# Paired substitutions in an antibody Fv against a Bacillota PH domain-containing protein

A helical tyrosine, lying between a leucine-rich patch and an acidic stretch, marked the site addressed on this PH domain-containing protein from Bacillota.

Target sequence (possibly a single domain): MGYPKFDTPEEEVKRWLNHIALICVSEEFQSLKRELESLYVKSNLDNVRITAFQDALYAFLAQEDDEDCRYQSHSC

Starting Fv: VH: QVQLQQSGPRLVRPSQTLSLTCAISGDSILSRFLGWSWIRQSPSRGLEWLGRTYYFSSWKDDYAVSVKSRITVNPDTSRNQFTLQLNSVTPEDTALYYCARRGLVPIFGGGAFGYWGQGTLVTVSS VL: QSALTQPASVSGSPGQSITISCTGTSSDVGRYNSVSWYQQHPDKAPKVLLYMVSKRASGVSSRFSGSKSGNTASLTISGLQAEDQADYHCSSRAWGNKAVFGGGTKLTVL

A model of the two together, with the target as the first chain:
């Protein structure tokens, strides 16, 4: 009978925002972002910093989606 | 000029292991922006994604549920190539097999298969 | 069957527009902005036409366009030409960063 309640919508959002913030300050994320910036400069793309940030985050979240599937789902 | 060149036997007997190789030129198998997949095609099933390997901090693999118990996709960094091994084949594994490069970031396709090997028709028959 | 549903065949006359649908689920087409379309002529490997729903691959004509609503993606070919006669496949990123394909659509240009 001592099971905790599910998080409220606000608590879930706060956890997600904190998670994104932790990714963004990590050295691995910063390293990937810089690698993409270098590639995008060579390719003469506009808005290199913003695009590289978005694409690095995309790659990290895609990799975490893979890890979640492995450990939590039989459909993997 | 990215190219994927396939090799491997075209005839495999039932219960044996199907083994194919895909050699990569114009890219590195170690790119964190790319993934390396096997896809097969048959008249009855159309295109079917089988699995992949990619490097993101460590080597990762993912396989389609339908073949997960029988499949392995292995990288070979020294030769810049990757292999498919499909164990315990049956005639239903007869298909045209492709290797393909999958983009892992939007600029390289965001999940799309931009480059394909030439295809290898593998027949499973006694 | 295939993970994504496409019509088995579609036909059109030169100059017309046709649309090919690709219906998935909330775990693939509906979840990600990562639908791609491939053209395949007989005895050839598939060639990417569109990626991330609506972006054209290099060298692909603006006659090819793509869209998505809910769990259904669409490929539209305008100004249909004889060389457009081919098989068309859709693919989507799926949960677990996997990939799924449609069953394919044979386009006949009459």
């Amino acid at each position: 009978m001592g099971y905790p309640k599910f998080d409220t919508p606000e608590e879930e959002v706060k956890r997600w925002l904190n998670h994104i913030a932790l990714i963004c300050v990590s050295e691995e994320f910063q390293s990937l972002k810089r690698e993409l910036e270098s590639l995008y400069v060579k390719s003469n793309l506009d808005n290199v910093r913003i695009t590289a940030f978005q694409d690095a985050l995309y790659a990290f979240l895609a990799q975490e989606d893979d890890e979640d599937c492995r450990y939590q789902s039989h459909s993997c | 000029q990215v190219q994927l060149q396939q090799s491997g036997p075209r005839l495999v007997r039932p219960s044996q292991t199907l083994s194919l190789t895909c050699a990569i030129s114009g890219d590195s198998i170690l790119s964190r922006f790319l993934g390396w997949s096997w896809i097969r095609q048959s008249p009855s099933r159309g295109l079917e994604w089988l699995g992949r390997t990619y490097y993101f901090s460590s080597w990762k693999d993912d396989y389609a549920v339908s073949v997960k118990s029988r499949i392995t996709v292995n990288p070979d960094t020294s030769r810049n190539q990757f292999t498919l091994q499909l164990n315990s084949v049956t005639p239903e594994d007869t298909a045209l097999y492709y290797c393909a490069r999958r983009g892992l970031v939007p600029i390289f396709g965001g999940g799309a298969f931009g480059y394909w090997g030439q295809g290898t028709l593998v027949t499973v028959s006694s | 069957q295939s993970a994504l549903t496409q019509p088995a065949s579609v036909s059109g006359s030169p100059g017309q527009s046709i649309t090919i649908s690709c219906t998935g689920t909330s775990s693939d087409v509906g979840r990600y902005n990562s639908v791609s379309w491939y053209q395949q002529h007989p005895d050839k490997a598939p060639k990417v036409l569109l990626y991330m729903v609506s972006k054209r691959a290099s060298g692909v004509s603006s006659r090819f366009s793509g869209s998505k609503s809910g769990n259904t993606a669409s490929l539209t070919i305008s100004g249909l030409q004889a060389e457009d006669q081919a098989d068309y496949h859709c693919s989507s990123r799926a949960w677990g960063n996997k990939a799924v394909f449609g069953g394919g659509t044979k386009l006949t240009v009459l």

All structures and effects on binding were computed, and none was measured. Binder residues carry the prefix VH or VL and are numbered sequentially along each chain; unprefixed residues, such as that tyrosine, Y58, belong to the target. Each mutant was built from and compared with the incumbent, the best design up to that point.

## VH L104->H + VH F108->R

In CDR-H3, VH L104 grazed Y58 and A59, while VH F108 rested on L39. Replacing them with histidine and arginine was predicted to be deleterious. No reliable pose emerged, but polar side chains may have suited these largely nonpolar partners poorly.

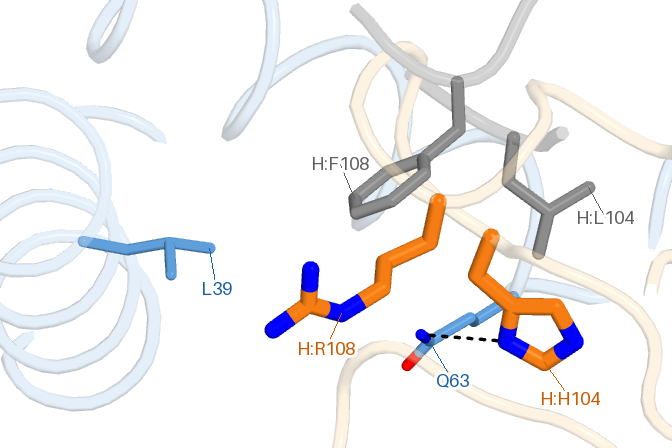
VH L104->H + VH F108->R is shown with target L39 and Q63, with old side chains gray, new ones orange and target residues blue. These views use one predicted model apiece and draw its polar contacts as dashes; the text goes by what most predictions agree on, which may be fewer bonds.

## VL W95->Y + VL G96->N

In CDR-L3, VL W95 lay against C69 and S73, and VL G96 skimmed D65, D66 and C69. The pair of changes was predicted to be neutral. The tyrosine held no stable contact and the asparagine only brushed D65, suggesting that the tryptophan's packing contributed little.

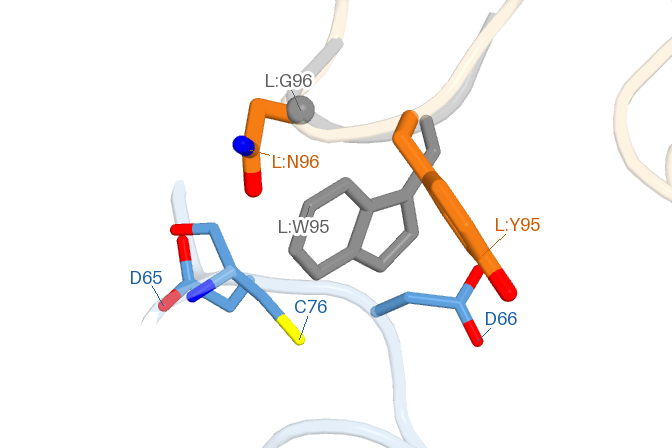
VL W95->Y + VL G96->N is shown with target D65, D66 and C76, the old binder overlaid on the new pose.

## VH S57->Y + VH G110->F

VH S57 in CDR-H2 hydrogen-bonded to E28, as did the backbone of VH G110 in CDR-H3 to Y58. The calculation neither favored nor disfavored the aromatic replacements. The tyrosine contacted E28 and F60 and bonded to the E28 backbone, while the phenylalanine met Y58 and A62. Lost hydrogen bonds to Y58, including that from VL R93, may have offset this packing.

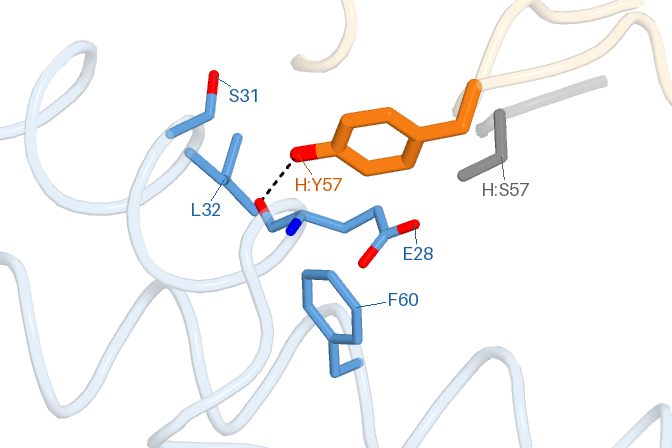
VH S57->Y appears with target E28, S31, L32 and F60.

## VL G96->K + VL N97->D

VL G96 and VL N97 made only glancing contacts around D65 and D66. With lysine and aspartate there, predicted binding was about unchanged. The lysine formed a salt bridge with D66, and the aspartate engaged A62 through packing and a backbone hydrogen bond. Placing a carboxylate near the acidic stretch possibly cancelled these gains.

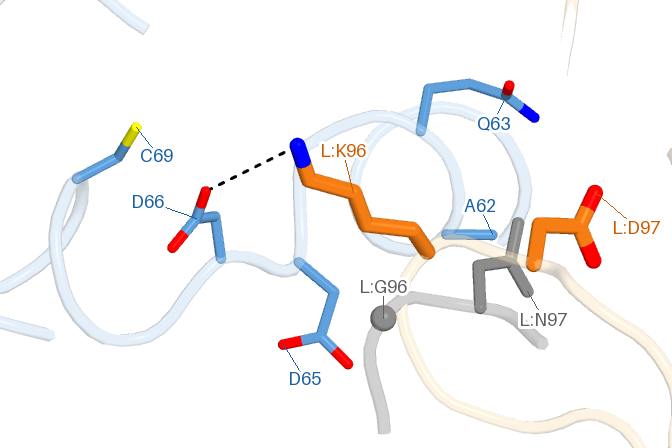
VL G96->K + VL N97->D appears with target A62, Q63, D65, D66 and C69.

## VH F56->R + VH I107->Q

VH F56 in CDR-H2 sat against L32, A59, F60 and Q63, and VH I107 in CDR-H3 against Y40. The mutant was predicted to bind more tightly and became the incumbent. The arginine hydrogen-bonded to Q63 and the A59 backbone, while the glutamine reached Y40, L45 and T51. Either the new polar bonds or the broader packing could have been responsible.

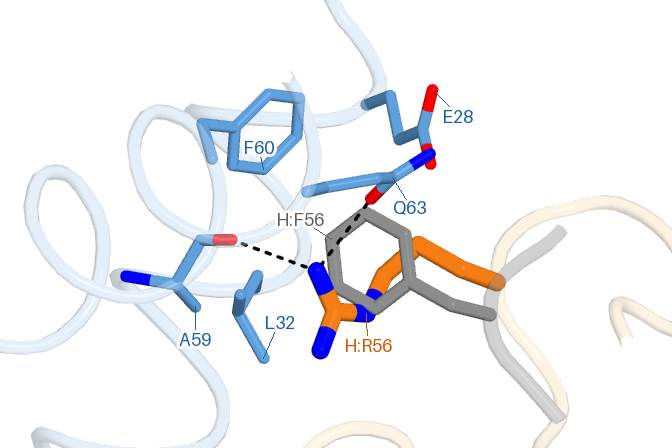
VH F56->R is drawn with target E28, L32, A59, F60 and Q63.

## VH F33->Y + VH R56->V

VH F33 in CDR-H1 covered E35, L36 and L39, and VH R56 bonded to A59 and Q63. The changes were predicted to destabilize the complex. The mutant could not be placed confidently; valine's inability to form side-chain hydrogen bonds offered a plausible explanation.

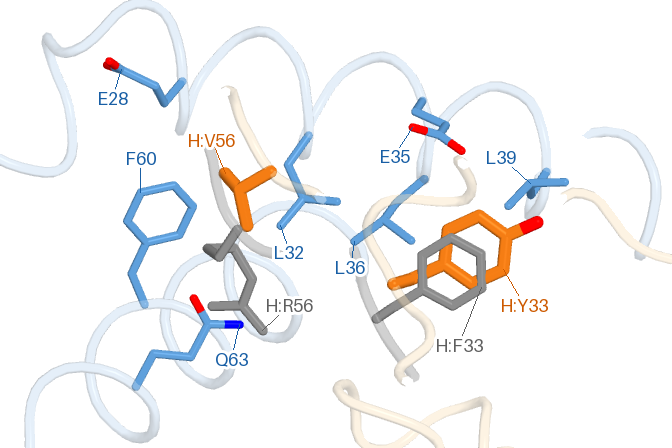
VH F33->Y + VH R56->V is drawn with target E28, L32, E35, L36, L39, F60 and Q63.

## VH R32->H + VH Q107->G

VH R32 in CDR-H1 formed a salt bridge with E35, hydrogen-bonded to S31 and touched L32; VH Q107 contacted Y40, L45 and T51. The calculation strongly disfavored this mutant, and its pose was uncertain. Histidine, shorter and mostly uncharged, probably could not sustain the salt bridge, and glycine offered no side chain for packing.

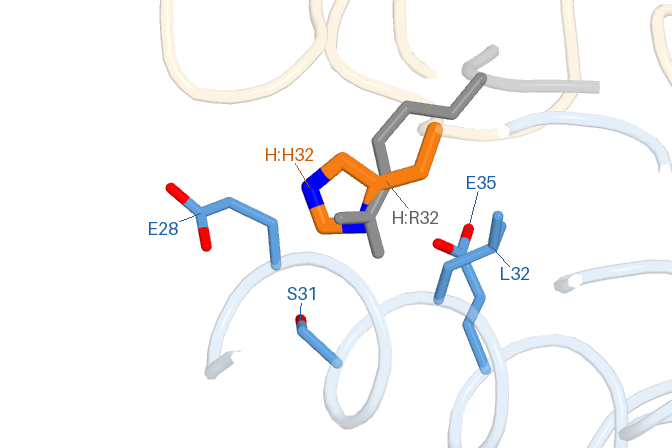
VH R32->H is shown with target E28, S31, L32 and E35.

## VH R56->K + VL W95->D

In the incumbent, VH R56 bonded to A59 and Q63, and VL W95 leaned on R70. Lysine and aspartate at these positions were predicted to be strongly deleterious. No dependable pose was obtained. Lysine may have failed to reproduce arginine's hydrogen bonding, and nearby target carboxylates may have repelled the aspartate.

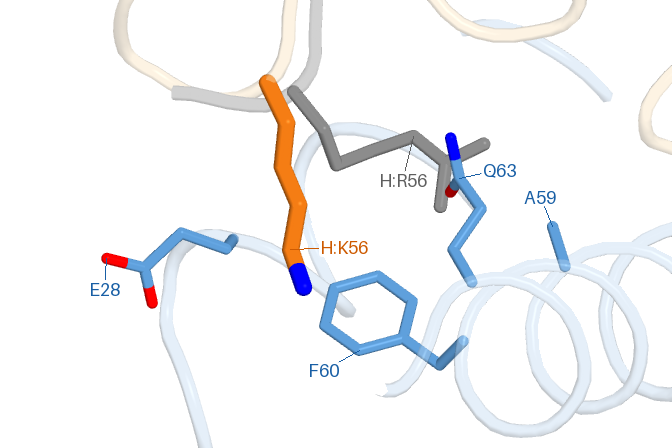
VH R56->K is shown with target E28, A59, F60 and Q63.

## VH F33->Y + VH Q107->R

VH F33 lay across E35, L36 and L39, and VH Q107 across Y40, L45 and T51. These changes were predicted to stabilize the complex, and both were carried forward. The tyrosine kept the same partners, and the arginine retained Y40 and L45. Elsewhere, VH R32 shifted its hydrogen bonding from S31 to E35, and VH K60 gained a salt bridge with E28, so the benefit may have been indirect.

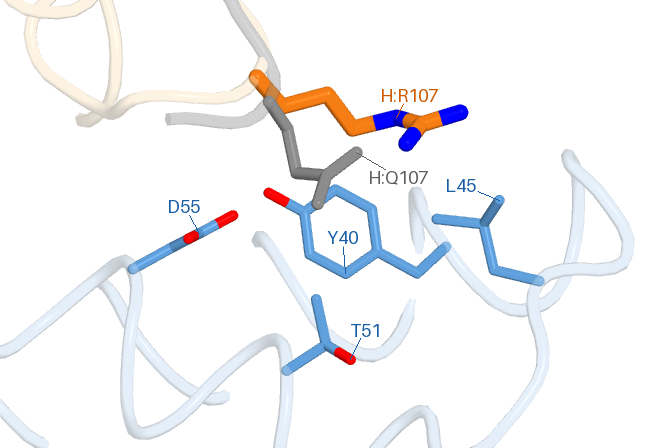
VH Q107->R appears with target Y40, L45, T51 and D55.

## VH Y33->K + VH S57->Y

VH Y33 covered E35, L36 and L39, while VH S57 hydrogen-bonded to E28. The mutant was predicted to bind far more weakly and lacked a trustworthy pose. Because VH S57->Y had been tolerated in another pairing, losing the aromatic ring over the leucines was the likelier cause.

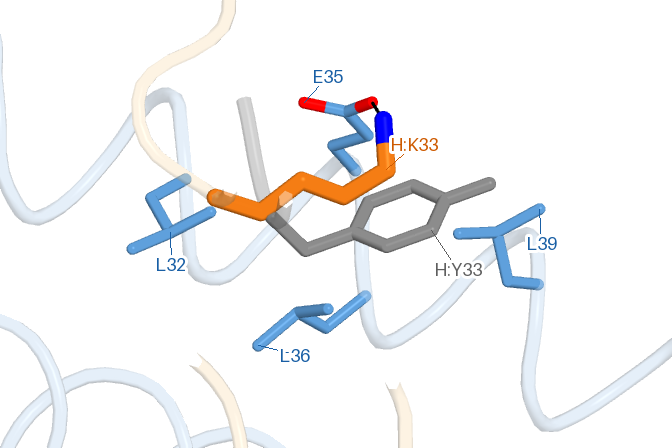
VH Y33->K appears with target L32, E35, L36 and L39.

## VH R32->N + VH G110->Y

VH R32 paired with E35 and touched S31 and L32; the VH G110 backbone bonded to Y58. Marked destabilization was predicted. The asparagine hydrogen-bonded to S31 and E35 but could not form a salt bridge. The tyrosine met Y58 and A62, as the tolerated phenylalanine had, which pointed tentatively to the lost charge.

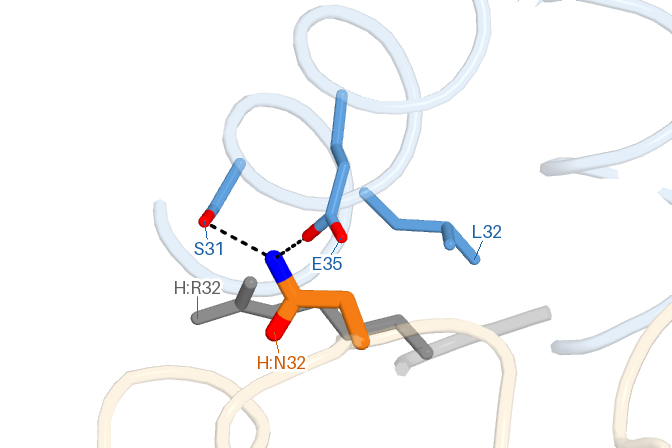
VH R32->N is drawn with target S31, L32 and E35.

## VH P106->R + VL M52->E

VH P106 in CDR-H3 nestled against D55 and Y58, and VL M52 in CDR-L2 also touched Y58. The calculation disfavored the charged replacements. The arginine kept only Y58, the glutamate made no lasting contact, and VH G110 lost its bond to Y58. This surface seemed to prefer nonpolar packing.

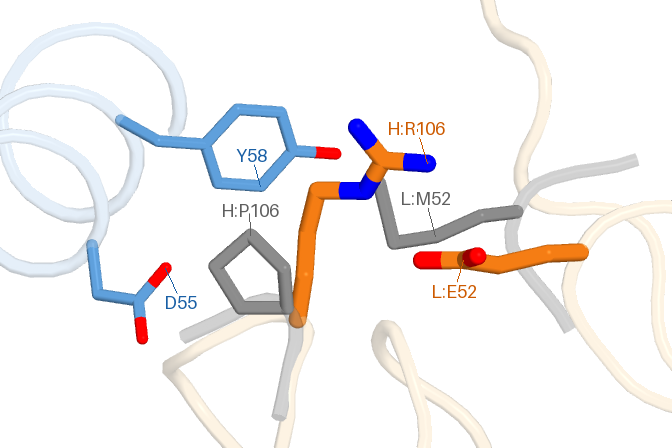
VH P106->R + VL M52->E is drawn with target D55 and Y58.

## VH R56->K + VL W95->R

VH R56 now contacted E28 and F60 and bonded to Q63, while VL W95 rested on C69 and C76. Weaker binding was predicted for the mutant. The lysine preserved the packing but not the Q63 bond, and the new VL arginine found no consistent partner. Either loss could have contributed.

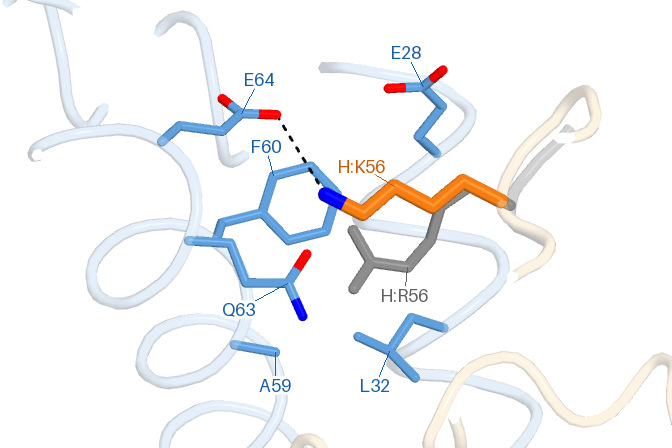
VH R56->K is shown with target E28, L32, A59, F60, Q63 and E64.

## VL S27->D + VL N33->L

In CDR-L1, VL S27 had no persistent contact and VL N33 merely grazed Y58. The changes were predicted to be neutral. Neither new side chain engaged the target steadily, consistent with peripheral positions. VH R56 lost its Q63 bond without evident cost, suggesting that this bond alone was not decisive.

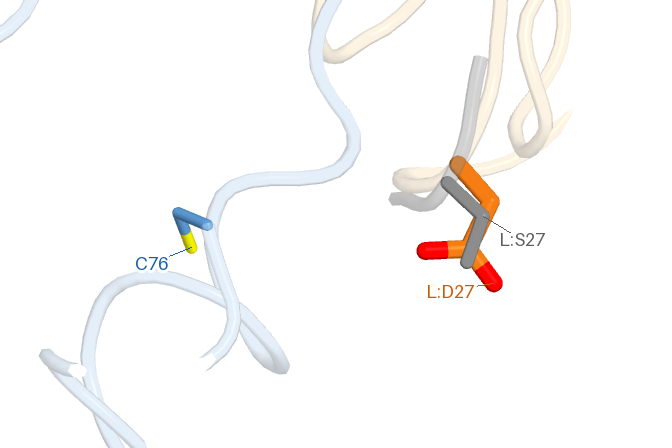
VL S27->D is shown with target C76.

## VL R31->H + VL R93->I

VL R31 in CDR-L1 lacked a steady partner, and VL R93 in CDR-L3 touched A62. The mutant was predicted to bind about as tightly as the incumbent. The histidine remained unengaged, and the isoleucine brushed Y58 and A62. Neither arginine had a salt bridge in this incumbent, perhaps explaining the tolerance.

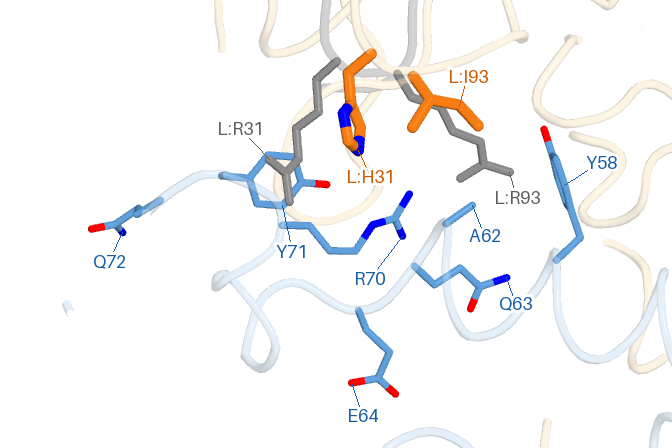
VL R31->H + VL R93->I appears with target Y58, A62, Q63, E64, R70, Y71 and Q72.

## VH R107->Q + VH G111->F

In CDR-H3, VH R107 lay against Y40 and L45, whereas VH G111 made no stable contact. The changes were predicted to be beneficial, giving a new incumbent. The glutamine kept that packing and added a backbone hydrogen bond to D55, and the phenylalanine settled on Y58 and A62. The ring plausibly filled unused space, although its effect was not isolated.

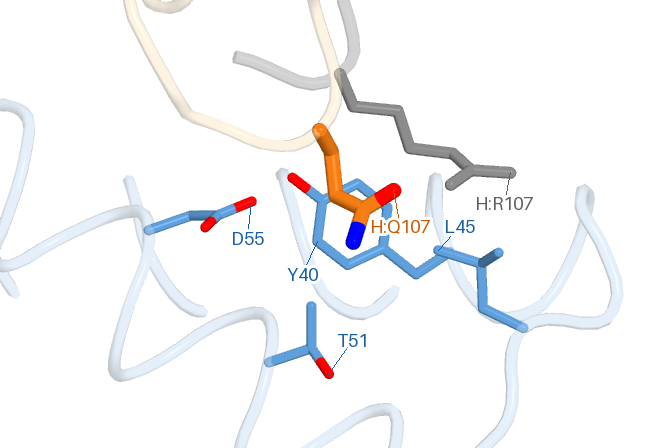
VH R107->Q appears with target Y40, L45, T51 and D55.

## VH R56->Q + VL N97->R

VH R56 hydrogen-bonded to Q63 and the A59 backbone, and VL N97 to the A62 backbone. This mutant was strongly disfavored by the calculation. The glutamine scarcely reached A59 and Q63, and the arginine lay on Q63 without the A62 bond. Interactions of VH D61 and VH D62 with R70, and of VH K68 with C76, were also lost, suggesting a wider disturbance.

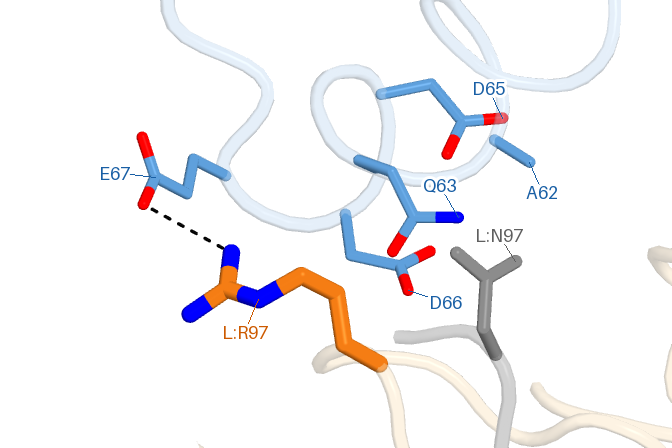
VL N97->R is drawn with target A62, Q63, D65, D66 and E67.

## VH F33->Y + VH F56->R + VH I107->Q + VH G111->F

The best design overall carried these net changes, with VL unaltered. It was predicted to bind far more tightly than the starting Fv, and its interface was modelled with moderate confidence.

Final Fv: VH: QVQLQQSGPRLVRPSQTLSLTCAISGDSILSRYLGWSWIRQSPSRGLEWLGRTYYRSSWKDDYAVSVKSRITVNPDTSRNQFTLQLNSVTPEDTALYYCARRGLVPQFGGFAFGYWGQGTLVTVSS VL: QSALTQPASVSGSPGQSITISCTGTSSDVGRYNSVSWYQQHPDKAPKVLLYMVSKRASGVSSRFSGSKSGNTASLTISGLQAEDQADYHCSSRAWGNKAVFGGGTKLTVL

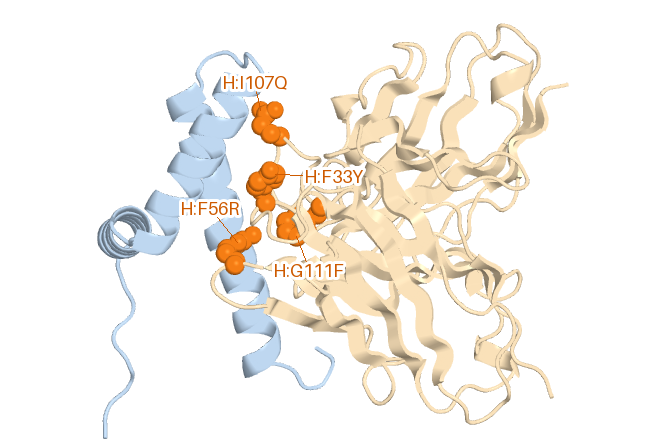
The final complex is shown with the target pale blue, the binder pale orange and the side chains that differ from the start as orange spheres.

Because changes came in pairs, preferences at single positions remained inferences. The predictions favored arginine at VH 32, facing E35, and at VH 56, reaching A59 and Q63. They also favored an aromatic ring at VH 33 over L36 and L39, and nonpolar CDR-H3 packing, with VH F108 on L39 and VH P106 and VH F111 on Y58. VH 107 accommodated a long polar side chain, glutamine or arginine, along Y40 and L45.

VL, which faced the acidic stretch around D65, tolerated several changes without predicted gain. The disfavored mutants argued against shortening either VH arginine, placing glycine at VH 107 or arginine at VL 97, and introducing charge at the packing positions VH 33, VH 106, VH 108, VL 52 and VL 95.